# A nanobody against ribosomal silencing factor RsfS

The surface that the nanobody covered on RsfS, a ribosomal silencing factor from Eubacteriales, spanned helices, strands and loops, with aromatic and leucine side chains bordered by polar ones. All structures and outcomes here were computed rather than measured, so the effects are plausible but unconfirmed predictions.

Target: MTANELVKNTVKILDSKKAEELVAIRVKDLTILAEYFIIANGTSNTQVKMLADEVEYQLGEMGIKPHKVEGYQSGNWIVLDYIDVVVHIFLTETREFYSLERLWADGDVLNTETILGEN

Starting nanobody: QVQLVESGGGLAKPGGSLRLSCVATGTISDKYIMGWYRQAPGKDRELVAEISSSGGTLYADSVKGRFTISRDDAKNAVYLQMSDLKSEDTAVYYCNILDAKKTRLEFWLKDYWGQGTRVTVSS

Folding the sequences together gives this model.
Amino acid sequence: MTANELVKNTVKILDSKKAEELVAIRVKDLTILAEYFIIANGTSNTQVKMLADEVEYQLGEMGIKPHKVEGYQSGNWIVLDYIDVVVHIFLTETREFYSLERLWADGDVLNTETILGEN
Amino acid sequence: QVQLVESGGGLAKPGGSLRLSCVATGTISDKYIMGWYRQAPGKDRELVAEISSSGGTLYADSVKGRFTISRDDAKNAVYLQMSDLKSEDTAVYYCNILDAKKTRLEFWLKDYWGQGTRVTVSS
Repeated sequence: MTANELVKNTVKILDSKKAEELVAIRVKDLTILAEYFIIANGTSNTQVKMLADEVEYQLGEMGIKPHKVEGYQSGNWIVLDYIDVVVHIFLTETREFYSLERLWADGDVLNTETILGEN
Repeated sequence: QVQLVESGGGLAKPGGSLRLSCVATGTISDKYIMGWYRQAPGKDRELVAEISSSGGTLYADSVKGRFTISRDDAKNAVYLQMSDLKSEDTAVYYCNILDAKKTRLEFWLKDYWGQGTRVTVSS
């Protein structure tokens, strides 16, 4: 599965589970850390954990496992590291405090409406 | 590298009060969130209250108006003042620090946890 296909699948999963403020950003030309960041939030620590669980479950059914998972126990900020694609799931207030996507504001923001319209 | 030590737990009656303390040692960045989580037997760990390095606070709905989180920067400490205690507040309470580095070249996130302090509220 390519990094772009992984992004599209993950965006569809998060949207289907009502993740809020879902954004995908191509950062390949800005950093060596990843090719894509996916950023979303939940309204509670329970929802944040559920969103992470669903992504990990559905991608796992496709044979895709994360290299690393950080922050799961608190559910305040969970990172699912798929190497070329890094998924950030925040409690809404934590996303506002850290303002992660402003650091990559000059990245290529993907059109999630187009992704979700595919099949 | 960061160590957290909780204290102040114990036995209380309904309507009573306790004050939890957590002292942090070690190096943390300039952007962090300190908080209290709790875990009752057979349940998942849940957020109780948090306070950011900028002073913003967040409370679980179940404790609003009864609990107050505060910090003392000079001591690198966070406190939870618990008032009007109820039996459903019975749990092990854990101190947490969320510390993160976010630059274009270095990105990491660390949750640090204390050992827990037990709070029992019984009639």

Numbering runs sequentially along each chain, not by an antibody scheme. The binder's CDR1 and CDR2 lay mainly around target F97, its CDR3 reached across target W77 and W104, and its framework met target Q73, S74 and N76. Each candidate carried binder mutations made on the reference, the best design up to that point.

## 1. I33L

Under I33L, predicted binding was unaffected. This CDR1 isoleucine rested against target T94, F97 and Y98, and leucine kept those neighbours, while binder K31 added contact with target Y98. The two hydrophobic isomers seemed to suit the patch equally well. The reference was unchanged.

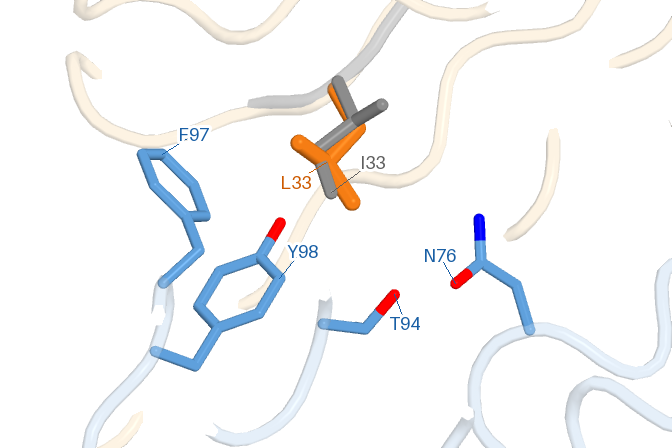
I33L near target T94, F97 and Y98, with the old side chain gray, the new one orange and target residues blue. In every panel, a dashed line is a polar contact in that particular model; the text counts only contacts that most of the models share.

## 2. L58F

With L58F in CDR2, the computed outcome was essentially no change. Leucine and phenylalanine both lay against target E93, so the larger ring found no new partner. The reference kept its leucine.

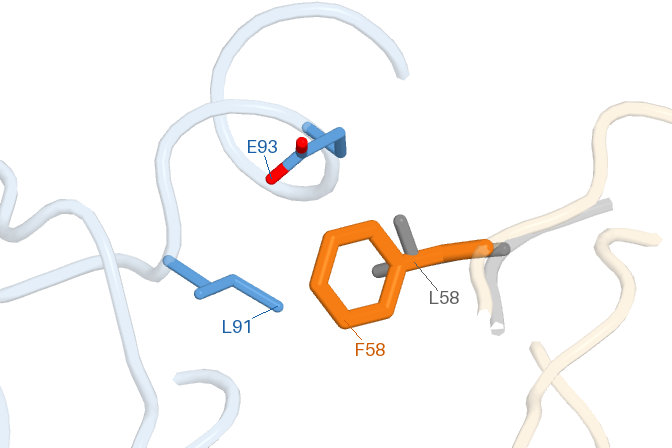
L58F beside target L91 and E93.

## 3. D111G

As for D111G, the binder was predicted to bind far worse. The CDR3 aspartate had hydrogen-bonded to target S74, whereas the candidate could not be placed reliably. Glycine removes the bonding side chain and loosens the backbone, and either effect may have mattered. It was dropped.

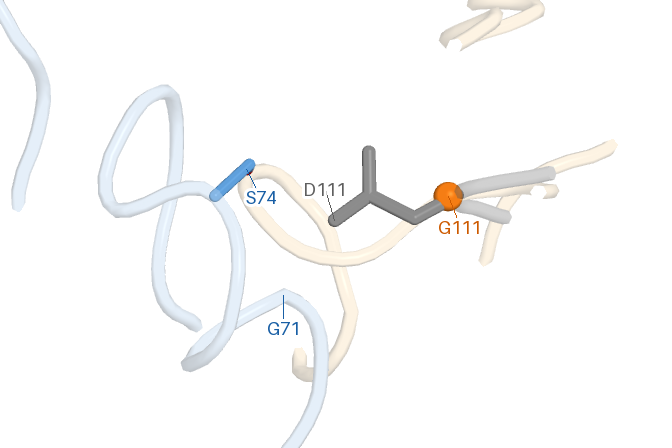
D111G, overlaid on the reference pose, near target G71 and S74.

## 4. K31F and F107V

If K31F and F107V were made together, binding would probably be severely compromised. In CDR1, K31 had hydrogen-bonded to the backbone of target F97, which phenylalanine's side chain cannot do. In CDR3, F107 had leaned on target W77 and H88, which valine might not reach. No dependable pose emerged, neither mutation was isolated, and both were discarded.

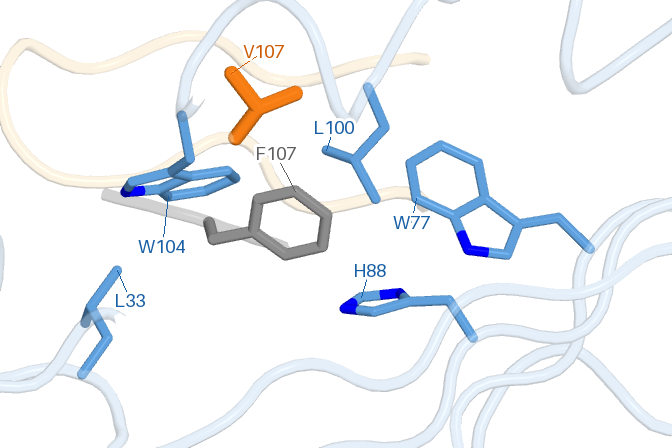
F107V, overlaid on the reference pose, near target W77, H88 and W104.

## 5. I33V and L98I

In simulations, the I33V and L98I candidate was predicted to bind far less favorably than the reference and lacked a reliable pose. Binder L98, in CDR3, had touched target N76 and W77 and made a backbone hydrogen bond to target Y98. Branching nearer the backbone may have disturbed that fit, or valine may have been too short for the patch under I33. Neither was retained.

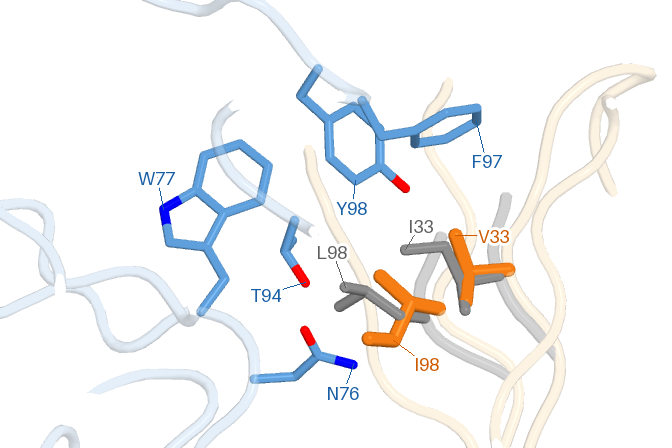
L98I and I33V, overlaid on the reference pose, near target N76, W77, F97 and Y98.

## 6. S54D and D111E

Under S54D and D111E, predicted binding was better. In CDR2, serine had only grazed target F97, while aspartate sat against it. Glutamate preserved the hydrogen bond to target S74, perhaps more comfortably given its longer reach. Either could have contributed, and the pair entered the new reference.

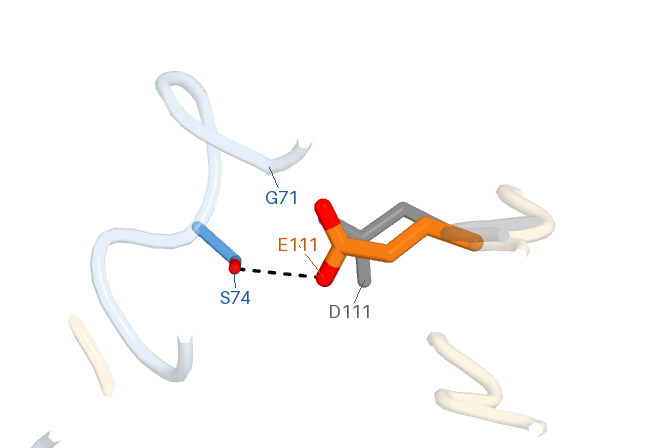
D111E beside target G71 and S74.

## 7. R104S

With R104S in CDR3, the computed outcome was a decline. Arginine had formed a salt bridge with target D106, hydrogen-bonded to target T31 and the L103 backbone, and lain along target L103 and W104. Serine held no lasting contact, probably for want of length and charge. Binder K102 shifted its nonpolar contact from target Y98 to L103, and binder L47 met target N45. Arginine stayed.

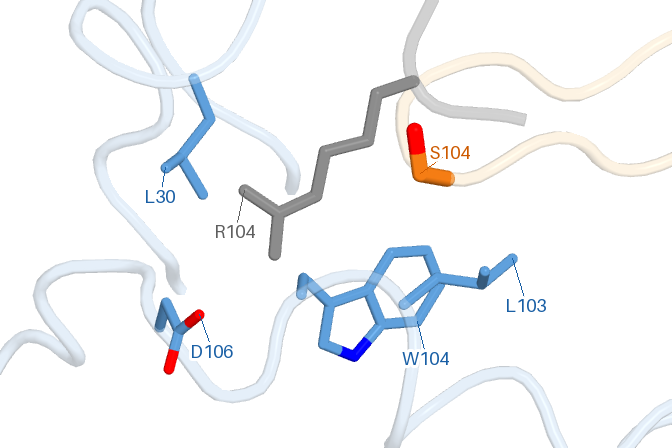
R104S near target L103, W104 and D106.

## 8. I33R and F107Y

As for I33R and F107Y, the binder was expected to bind far worse. Arginine kept isoleucine's neighbours but brought charge to a largely nonpolar patch. Tyrosine exchanged target W77 and H88 for V79, and binder K102 and R104 lost their hydrogen bonds to the target backbone. This suggested a displaced CDR3, though either mutation could have been responsible. Both were dropped.

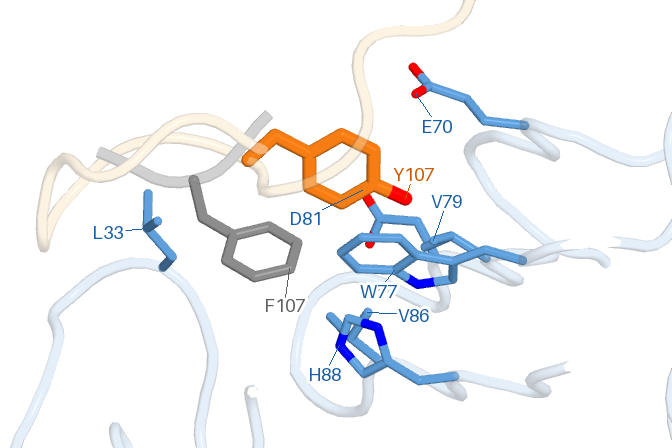
F107Y near target W77, V79 and H88.

## 9. S52V and L109G

If S52V and L109G were made, binding would probably be weakened. Valine in CDR2 maintained serine's contact with target F97, but glycine in CDR3 only brushed target W77, which leucine had covered. That loss was a plausible cause, although it was not isolated. Binder F107 gained contacts with target F37 and W104, yet the reference stood.

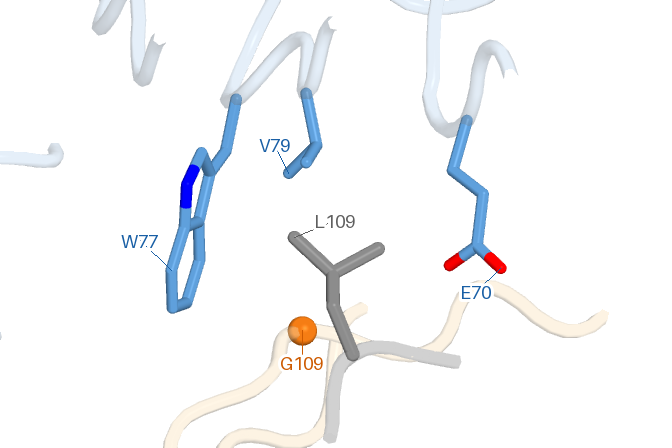
L109G near target E70, W77 and V79.

## 10. D54N, L58N and E111D

In the modelled complex, the D54N, L58N and E111D candidate was predicted to bind less favorably than the reference. Binder N54 still touched target F97 and binder D111 still bonded to target S74, but the polar N58 largely let go of target E93. Binder K31 also lost its hydrogen bond to target F97, and binder L98 its contact with target W77. The decline could not be assigned to one mutation, and none was kept.

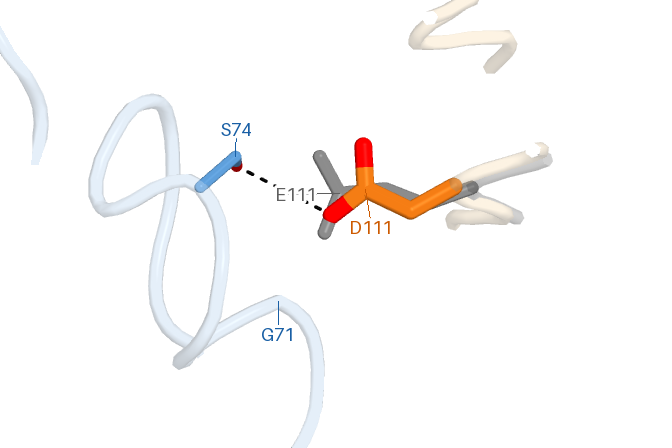
E111D beside target G71 and S74.

## 11. L98F, R104N and E111D

Under L98F, R104N and E111D, predicted binding was far worse, with no trustworthy pose. Phenylalanine may have crowded leucine's place beside target W77 and Y98, and asparagine could not replace the salt bridge to target D106. Aspartate at 111 had supported a pose before, making it a less likely sole cause. The candidate was set aside.

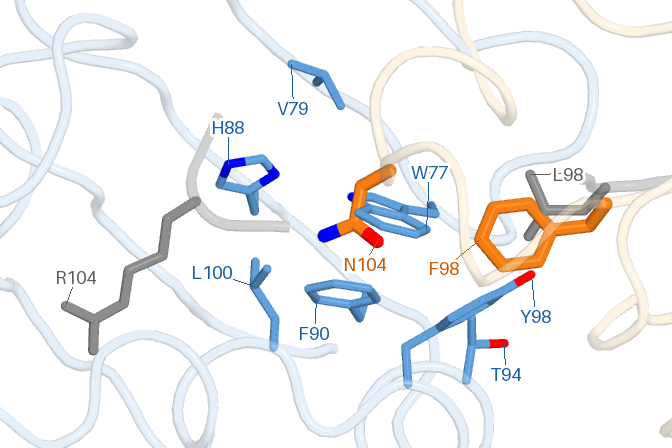
R104N and L98F, overlaid on the reference pose, near target W77, H88, Y98 and L100.

## 12. D54V

With D54V, the computed outcome was a decline. Valine touched target F97 as aspartate had, but binder K31 lost its backbone hydrogen bond to target Y98. Aspartate may have helped to position the neighbouring loops, something a hydrophobic side chain did not achieve despite the nearby ring. The reference kept D54.

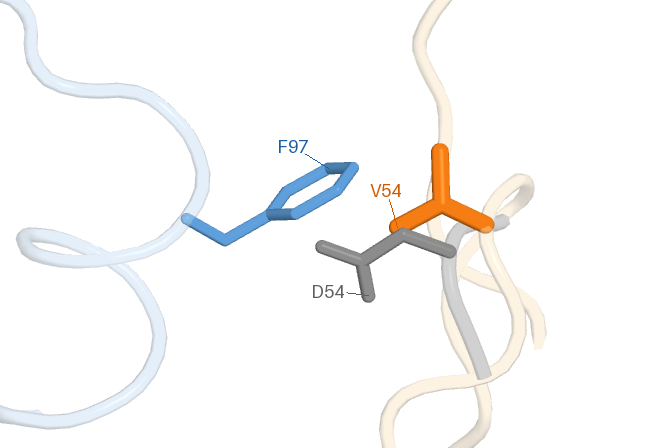
D54V beside target F97.

## 13. S52Y, S53H and A100T

As for S52Y, S53H and A100T, the binder was predicted to bind about as well as before. In CDR2, tyrosine added contact with target E93 and a hydrogen bond to T94, and histidine settled against target F97. In CDR3, threonine kept alanine's contacts with target W77 and Y98. However, binder K31 lost its hold on target F97 and binder Y37 its bond to target N76, possibly cancelling the gains. None was carried forward.

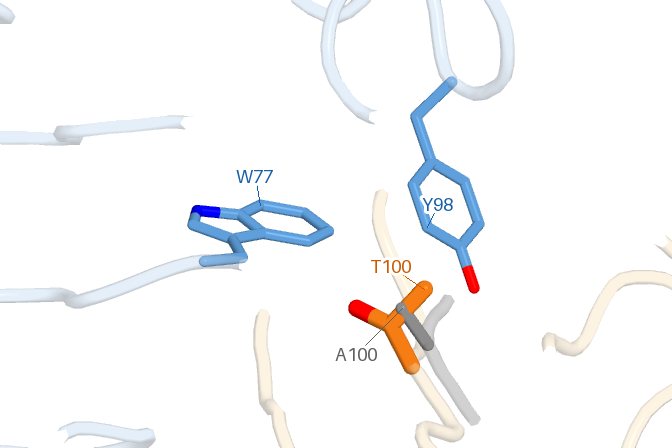
A100T beside target W77 and Y98.

## 14. L105T

If L105T were made, binding would probably be improved. Both side chains at this CDR3 position only skimmed target L33, so the contacts did not explain the result. A smaller, more polar residue may have suited the edge of the interface. This candidate became the reference.

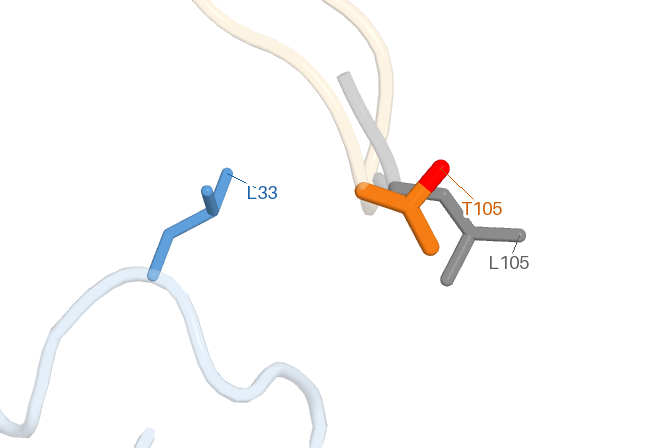
L105T near target L33.

## 15. E50Q, A100V and K102L

In simulations, the E50Q, A100V and K102L candidate was predicted to bind more favorably, and it became the reference. Glutamine in CDR2 kept the hydrogen bond to target N76 without a charge, and valine offered target W77 and Y98 more nonpolar surface. Binder L102 gave up lysine's contacts with target Y98, including the hydrogen bond, to lie against target L100 and L103. Binder L98 also lost contact with target Y98. A closer hydrophobic match may explain the gain, but the mutations were not separated.

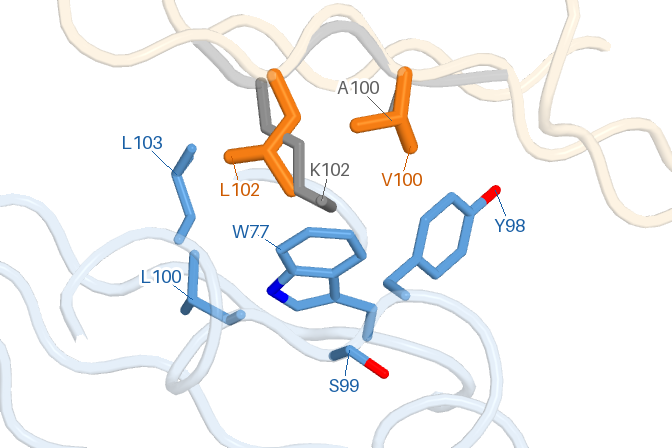
K102L and A100V near target W77, Y98, L100 and L103.

## The resulting design

The best design overall carried E50Q, S54D, A100V, K102L, L105T and D111E. It was predicted to bind far better than the start, with a confidently modelled interface.

Final nanobody: QVQLVESGGGLAKPGGSLRLSCVATGTISDKYIMGWYRQAPGKDRELVAQISSDGGTLYADSVKGRFTISRDDAKNAVYLQMSDLKSEDTAVYYCNILDVKLTRTEFWLKEYWGQGTRVTVSS

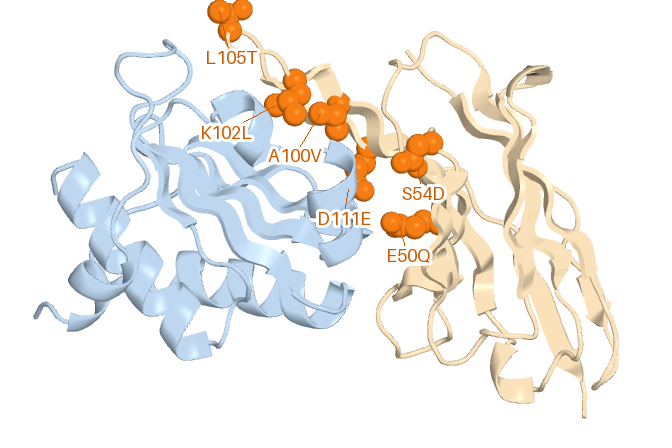
The final complex, with the target pale blue, the binder pale orange and side chains that differ from the start as orange spheres.

## What the predictions favored

The predictions favored nonpolar cover for the target's aromatic centre: isoleucine or leucine at binder position 33 against F97 and Y98, and binder L98, V100, F107 and L109 around W77. Binder L102 suited the target's leucines, though it and V100 were only tried as part of a group.

Around that centre, they favored arginine at 104 facing target D106, an acidic residue at 111 facing target S74, and aspartate over valine at 54. Threonine was preferred to leucine at 105. Binder Y37 and Q50 supplied hydrogen bonds to target N76, and binder W113 bonded to target Q73, although Y37 and W113 were never varied.

The clearest things to avoid were serine at 104, glycine at 111 and valine at 54. Every candidate that altered binder L98, F107 or L109 also fared worse, even with conservative mutations, but each carried other changes. Extra bulk at 58, or at 52 and 53 alongside A100T, brought no predicted benefit.